Biochemist: A tryptophan sits in a loop at this site on the target, a glucose/sorbosone dehydrogenase domain-containing protein from Peptostreptococcaceae. The binder is a nanobody, and both chains are numbered sequentially.

The target sequence is MIHSGEDTWAPSGIAFANQGPWQDKLLVATLRGQQLLIFSLNEDGTIVENIESLFENEYGRLRDVIQGKDGSIYIATSNRDGQGDPDITDDKIIRLIEK

The starting nanobody is QVQLVESGGGLVQAGGSLRLSCAASGRTEDILLIGWFRQAPGKEREFVAAIIWSKGSTYYADSVKGRFTISRDNAKNTVYLQMNSLKPEDTAVYYCAALSADNLGRNIRKLFGYWGQGTQVTVSS

How do they meet?

Structural biologist: Every structure and binding effect here is computed rather than measured. The binder's CDR1 and CDR2 gather around the target's Ile14. CDR3 stretches from the target's Trp9 and Pro11 across a hydrophobic strand surface to the loop carrying Thr46, which the framework also touches.

Biochemist: In the first trial, does the binder's Leu32 to Asn damage the interface?

Structural biologist: Yes, predicted binding suffers badly. Leu32, in CDR1, rests against the target's Ile14, and the variant cannot be placed reliably. A polar amide is probably a poor partner for that hydrocarbon side chain.

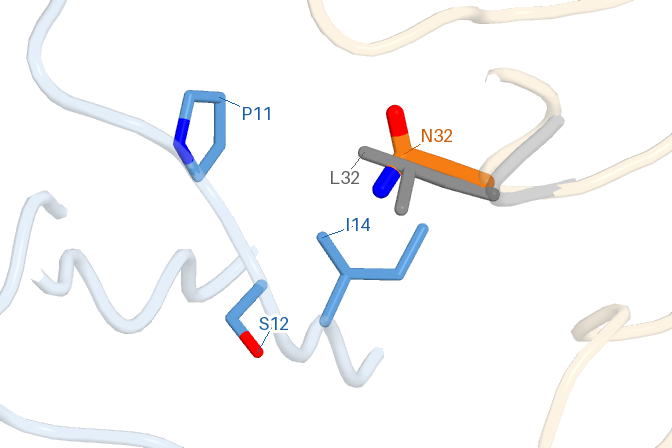
Leu32 to Asn, overlaid on the earlier pose near the target's Pro11, Ser12 and Ile14, with the old side chain gray, the new orange and target residues blue. In every panel, a dashed line is a polar contact in that particular model; a bond that most other predictions lack is treated as absent in the text.

Biochemist: Do Ile108 to Leu and Leu111 to Phe, both in CDR3, make a poorer binder than the incumbent, our best design so far?

Structural biologist: Yes, a poorer one is predicted. Phe111 keeps the leucine's contacts, but Leu108 leaves the target's Trp9 and Ile51 for Met1, retaining His3. The binder's Leu32 and Leu33 also lose the target's Ile14. Looser packing may explain it, though neither swap can be blamed alone.

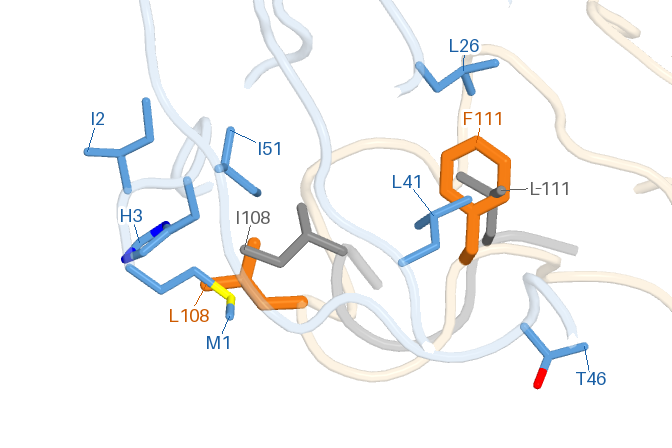
Ile108 to Leu and Leu111 to Phe, with the target's Met1, His3, Leu26, Leu41, Thr46 and Ile51.

Biochemist: Does Phe112 to Leu leave binding intact?

Structural biologist: No, it severely impairs modelled binding. This CDR3 ring lies against the target's Thr46, and with leucine no dependable arrangement emerges. A flat aromatic face seems to suit that loop better than a branched chain.

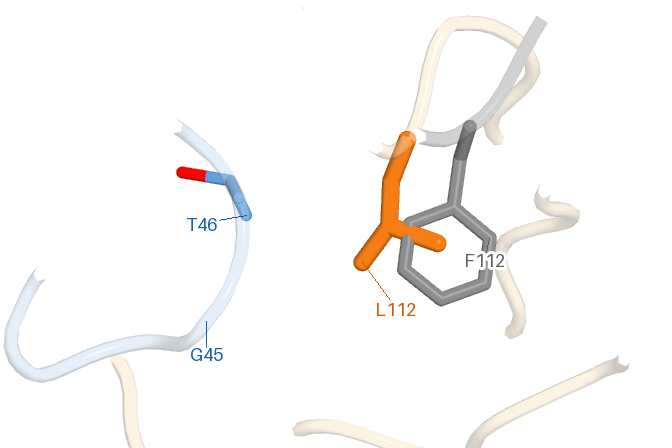
Phe112 to Leu beside the target's Gly45 and Thr46.

Biochemist: Is Leu99 to Arg a gain or a loss?

Structural biologist: A large predicted loss, with the binder's placement left uncertain. Leu99, in CDR3, only grazes the target's Ile14 and Leu26, but a long, charged side chain is presumably hard to accommodate beside them.

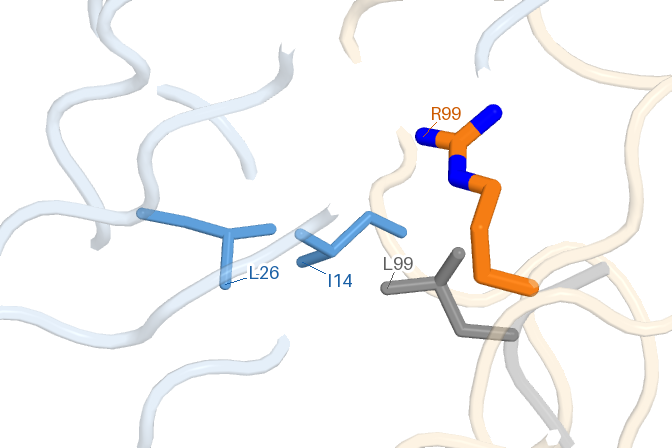
Leu99 to Arg near the target's Ile14 and Leu26.

Biochemist: Does pairing Ile52 to Leu with Ile108 to Leu harm the interface?

Structural biologist: Yes, heavy damage is expected. Ile52, in CDR2, meets the target's Ile14, while Ile108 meets His3, Trp9 and Ile51. The variant yields no trustworthy complex. Both swaps preserve hydrophobicity, so shape may matter at either position.

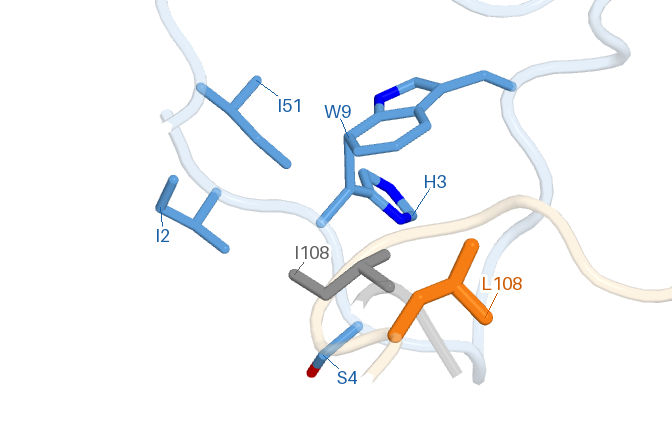
Ile108 to Leu, overlaid on the earlier pose near the target's His3, Trp9 and Ile51.

Biochemist: Is the variant with Ile52 to Tyr and Ala101 to Tyr a weaker binder?

Structural biologist: Yes, far weaker by prediction. Ile52 leans on the target's Ile14, and Ala101, in CDR3, just brushes Pro11. With both rings added, the model finds no convincing fit. Crowding is plausible, but I cannot say where.

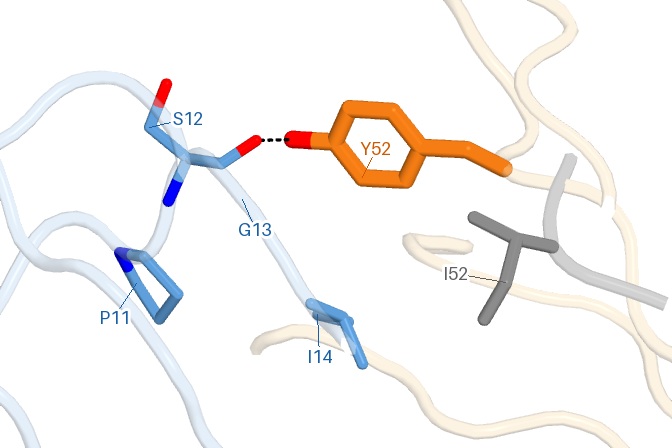
Ile52 to Tyr beside the target's Pro11, Ser12, Gly13 and Ile14.

Biochemist: Does binding survive Phe112 to Tyr?

Structural biologist: Yes, and predicted binding improves, so this becomes the incumbent. Tyrosine keeps the ring against the target's Thr46, and the binder's Leu33 gains contact with the target's Phe16. No new hydrogen bond appears, so the hydroxyl's contribution is unexplained.

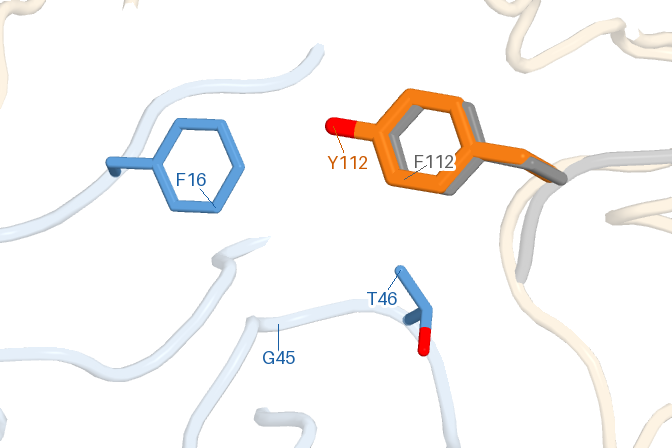
Phe112 to Tyr with the target's Phe16, Gly45 and Thr46.

Biochemist: Are Leu33 to Ile and Lys110 to Ser, together, a gain or a loss?

Structural biologist: A wash in the predictions, so neither is kept. In CDR1, Ile33 covers the target's Ile14 and Phe16 as leucine does. In CDR3, Ser110 skims Thr46 and Ile47 as lysine does, suggesting that this charge contributes little.

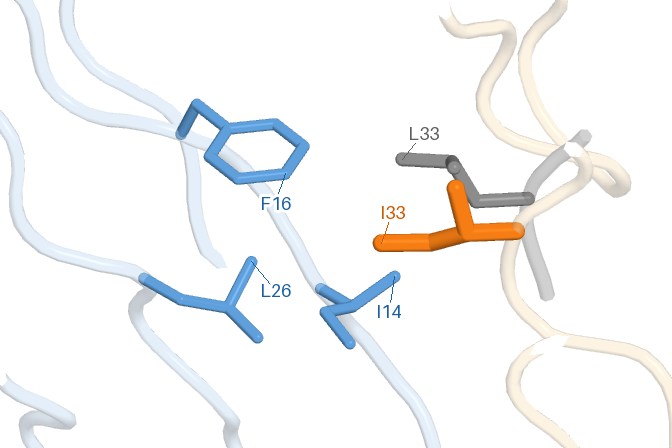
Leu33 to Ile near the target's Ile14, Phe16 and Leu26.

Biochemist: Does Lys55 to Arg hurt the interface?

Structural biologist: No, modelled binding holds about level, and lysine stays. Either side chain reaches from CDR2 to hydrogen-bond with the backbone of the target's Ile14 and Val65 and form a salt bridge with Asp64. Arginine merely trades packing against Asp64 for Ile66. A long, positive hydrogen-bond donor seems to be what counts.

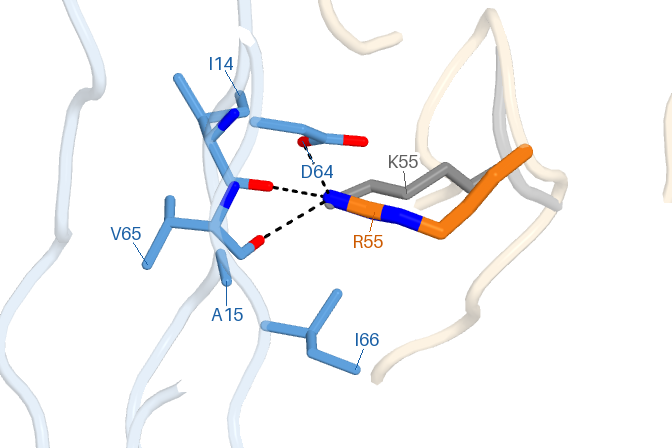
Lys55 to Arg with the target's Ile14, Asp64, Val65 and Ile66.

Biochemist: Do Leu99 to Ile and Ile108 to Pro give a poorer binder?

Structural biologist: No, a better one is predicted, and both swaps join Tyr112. In the incumbent's model, Leu99 touches the target's Ile14, and Ile99 does likewise. Ile108 there touches Val48, whereas Pro108 nestles against Trp9, Phe39 and Ile51. Proline often sits well against aromatic rings and may stiffen CDR3, but the credit belongs to the pair.

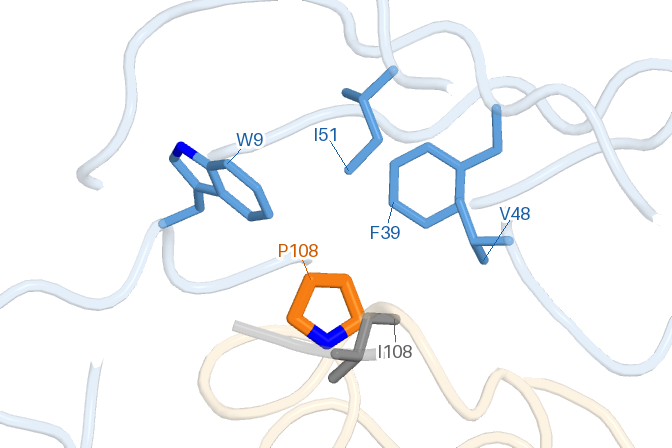
Ile108 to Pro among the target's Trp9, Phe39, Val48 and Ile51.

Biochemist: Is binding preserved with Leu32 to Thr and Tyr59 to Ser?

Structural biologist: No, computed binding falls sharply. Leu32 contacts the target's Ser12 and Ile14, while threonine hardly reaches Ile14. In CDR2, Ser59 still touches the target's Phe16 but lacks tyrosine's hydrogen bond to its backbone. The binder's Leu33 and Ile99 lose Ile14 too. Either shortened side chain could be responsible.

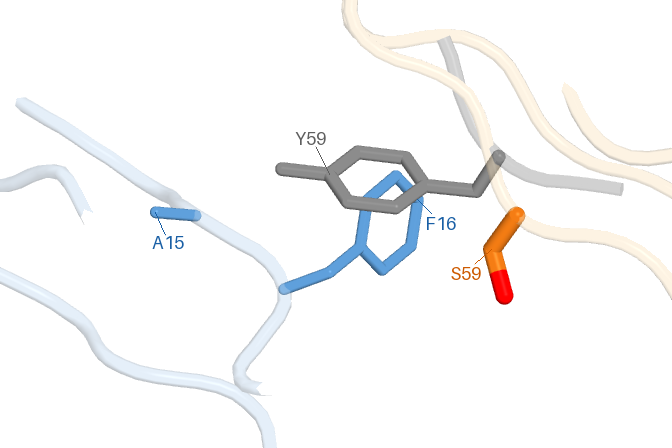
Tyr59 to Ser beside the target's Ala15 and Phe16.

Biochemist: Do Ala101 to Arg and Gly105 to Asp add up to a gain or a loss?

Structural biologist: A predicted gain, and both enter the incumbent. The original CDR3 residues scarcely reach the target's Trp9 loop. Arg101 now lies against Pro11 and hydrogen-bonds to its backbone, while Asp105 contacts Thr8 and Pro11 and bonds to the backbone of Trp9 and Ala10. Together they appear to outweigh the binder's lost contacts with Val28 and Phe39.

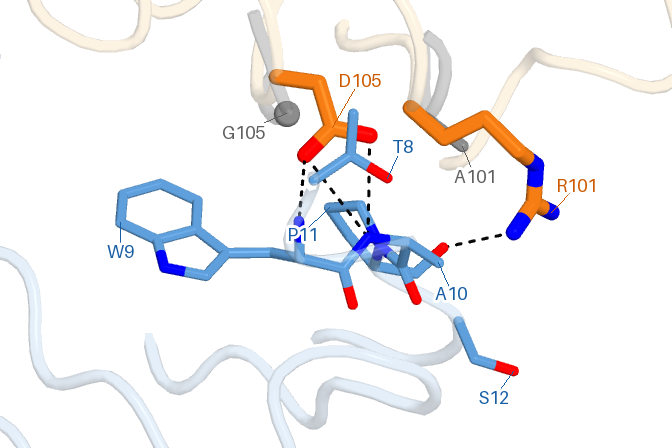
Ala101 to Arg and Gly105 to Asp along the target's Thr8, Trp9, Ala10 and Pro11.

Biochemist: Do Arg101 to Leu and Asp105 to Arg damage the interface?

Structural biologist: Yes, predicted binding drops steeply. Leu101 only brushes the target's Pro11, and Arg105 touches Glu6 and Pro11, with the backbone hydrogen bonds gone at both positions. That fits their chemistry: leucine's side chain cannot donate to a carbonyl, and arginine's cannot accept from backbone amides as aspartate's can.

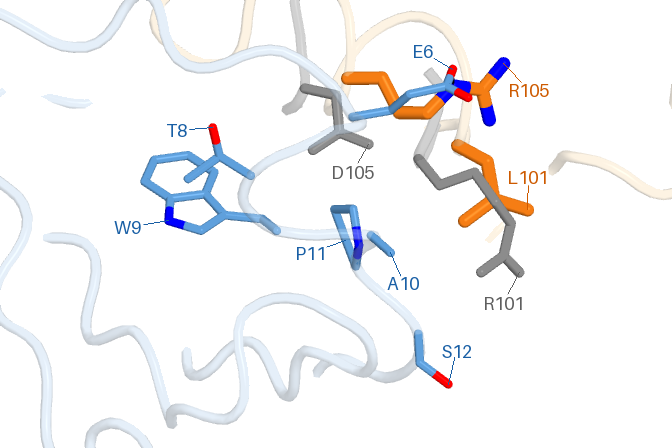
Arg101 to Leu and Asp105 to Arg near the target's Glu6, Trp9, Ala10 and Pro11.

Biochemist: Is Leu111 to Asn a poorer binder than the incumbent?

Structural biologist: Yes, much poorer in the model. Leu111 sits among the target's Leu26, Phe39, Leu41 and Val48, its backbone bonded to that of Thr46. Asparagine gives this up and merely grazes Ile47. The binder shifts, and its framework Arg45 loses the target's Asp44 and Thr46. The leucine looks like a hydrophobic anchor.

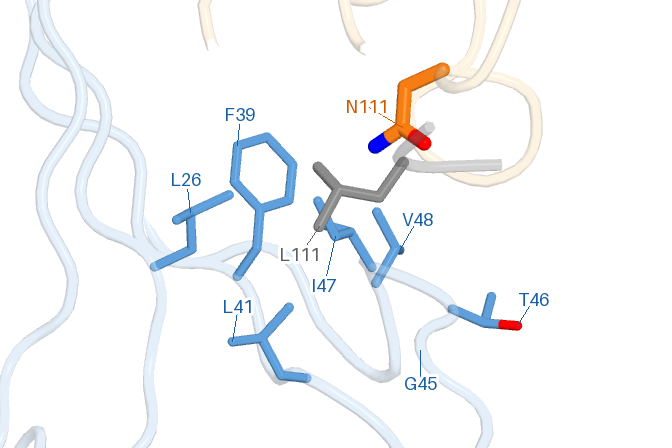
Leu111 to Asn with the target's Leu26, Phe39, Leu41, Thr46, Ile47 and Val48.

Biochemist: Do Arg101 to Leu and Tyr112 to Phe leave binding intact?

Structural biologist: No, they greatly weaken predicted binding. Phe112 still meets the target's Thr46, but Leu101 again forfeits the hydrogen bond to Pro11, and the binder's Ile99 loses the target's Ile14. Tyrosine has already outperformed phenylalanine as a lone swap, so both changes may cost something.

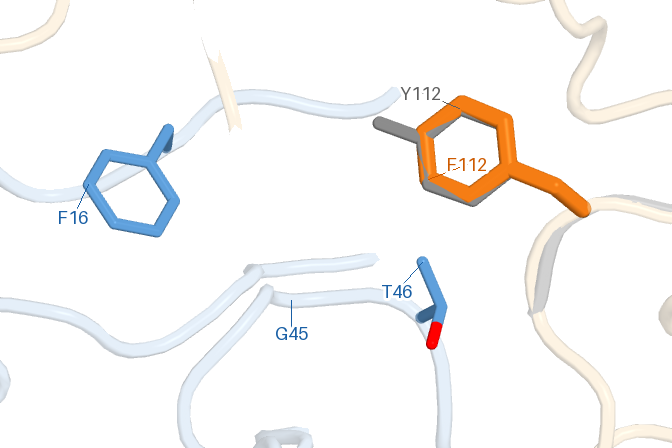
Tyr112 to Phe near the target's Phe16, Gly45 and Thr46.

Biochemist: Which way does Leu104 to Glu go?

Structural biologist: Toward a heavy predicted loss. Leu104, in CDR3, rests on the target's Pro11, whereas glutamate makes only glancing contact with Thr8. The binder moves, and its Arg45 again lets go of the target's Asp44 and Thr46. A carboxylate probably cannot stand in for that nonpolar contact.

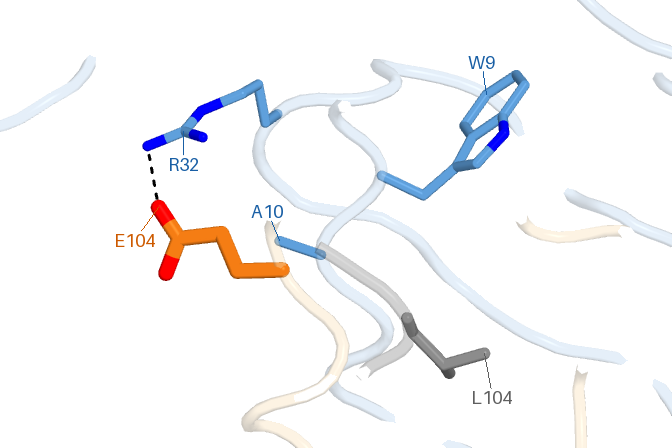
Leu104 to Glu, with the old binder overlaid on the new pose, near the target's Trp9, Ala10 and Arg32.

Biochemist: Does Leu32 to Val harm the interface?

Structural biologist: Yes, predicted binding suffers, though less drastically than with asparagine. Valine still touches the target's Ile14, but the binder's Ile99 loses that residue and Arg101 no longer lies against the target's Pro11. Leucine's length seems to matter as well as its hydrophobicity.

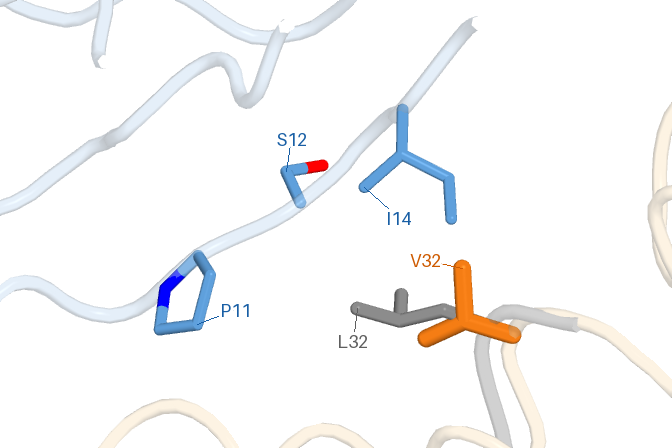
Leu32 to Val beside the target's Pro11, Ser12 and Ile14.

Biochemist: Which design comes out best overall?

Structural biologist: The one carrying Leu99 to Ile, Ala101 to Arg, Gly105 to Asp, Ile108 to Pro and Phe112 to Tyr, all in CDR3. It is predicted to bind far better than the start, with a confidently modelled interface.

Its sequence is QVQLVESGGGLVQAGGSLRLSCAASGRTEDILLIGWFRQAPGKEREFVAAIIWSKGSTYYADSVKGRFTISRDNAKNTVYLQMNSLKPEDTAVYYCAAISRDNLDRNPRKLYGYWGQGTQVTVSS

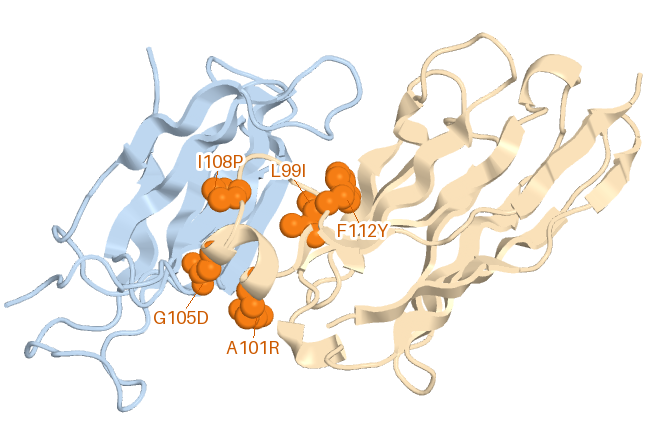
The whole final complex, with the target pale blue, the binder pale orange and side chains that differ from the start as orange spheres.

Biochemist: So what does this target want from a binder?

Structural biologist: The predictions favor hydrophobic packing bordered by hydrogen bonds to the target's backbone. Its Ile14 is best covered by the binder's Leu32, with aliphatic residues at 33, 52 and 99. Its Leu26, Phe39, Leu41 and Val48 take Leu111, and its Thr46 suits an aromatic at 112, preferably tyrosine. Around its Trp9 and Pro11, the favored binder residues are Leu104, Pro108 and the hydrogen-bonding Arg101 and Asp105, although those last three arrive in paired swaps.

Elsewhere, the best model keeps the binder's Tyr59 bonded to the backbone of the target's Phe16 and its Arg45 paired with the target's Asp44. Either lysine or arginine at 55 serves the target's Asp64.

The predictions disfavor polar or charged replacements at binder positions 32, 99, 104 and 111, a shorter side chain at 32, leucine at 112, and combinations that strip away the hydrogen bonds to the target's Trp9 loop.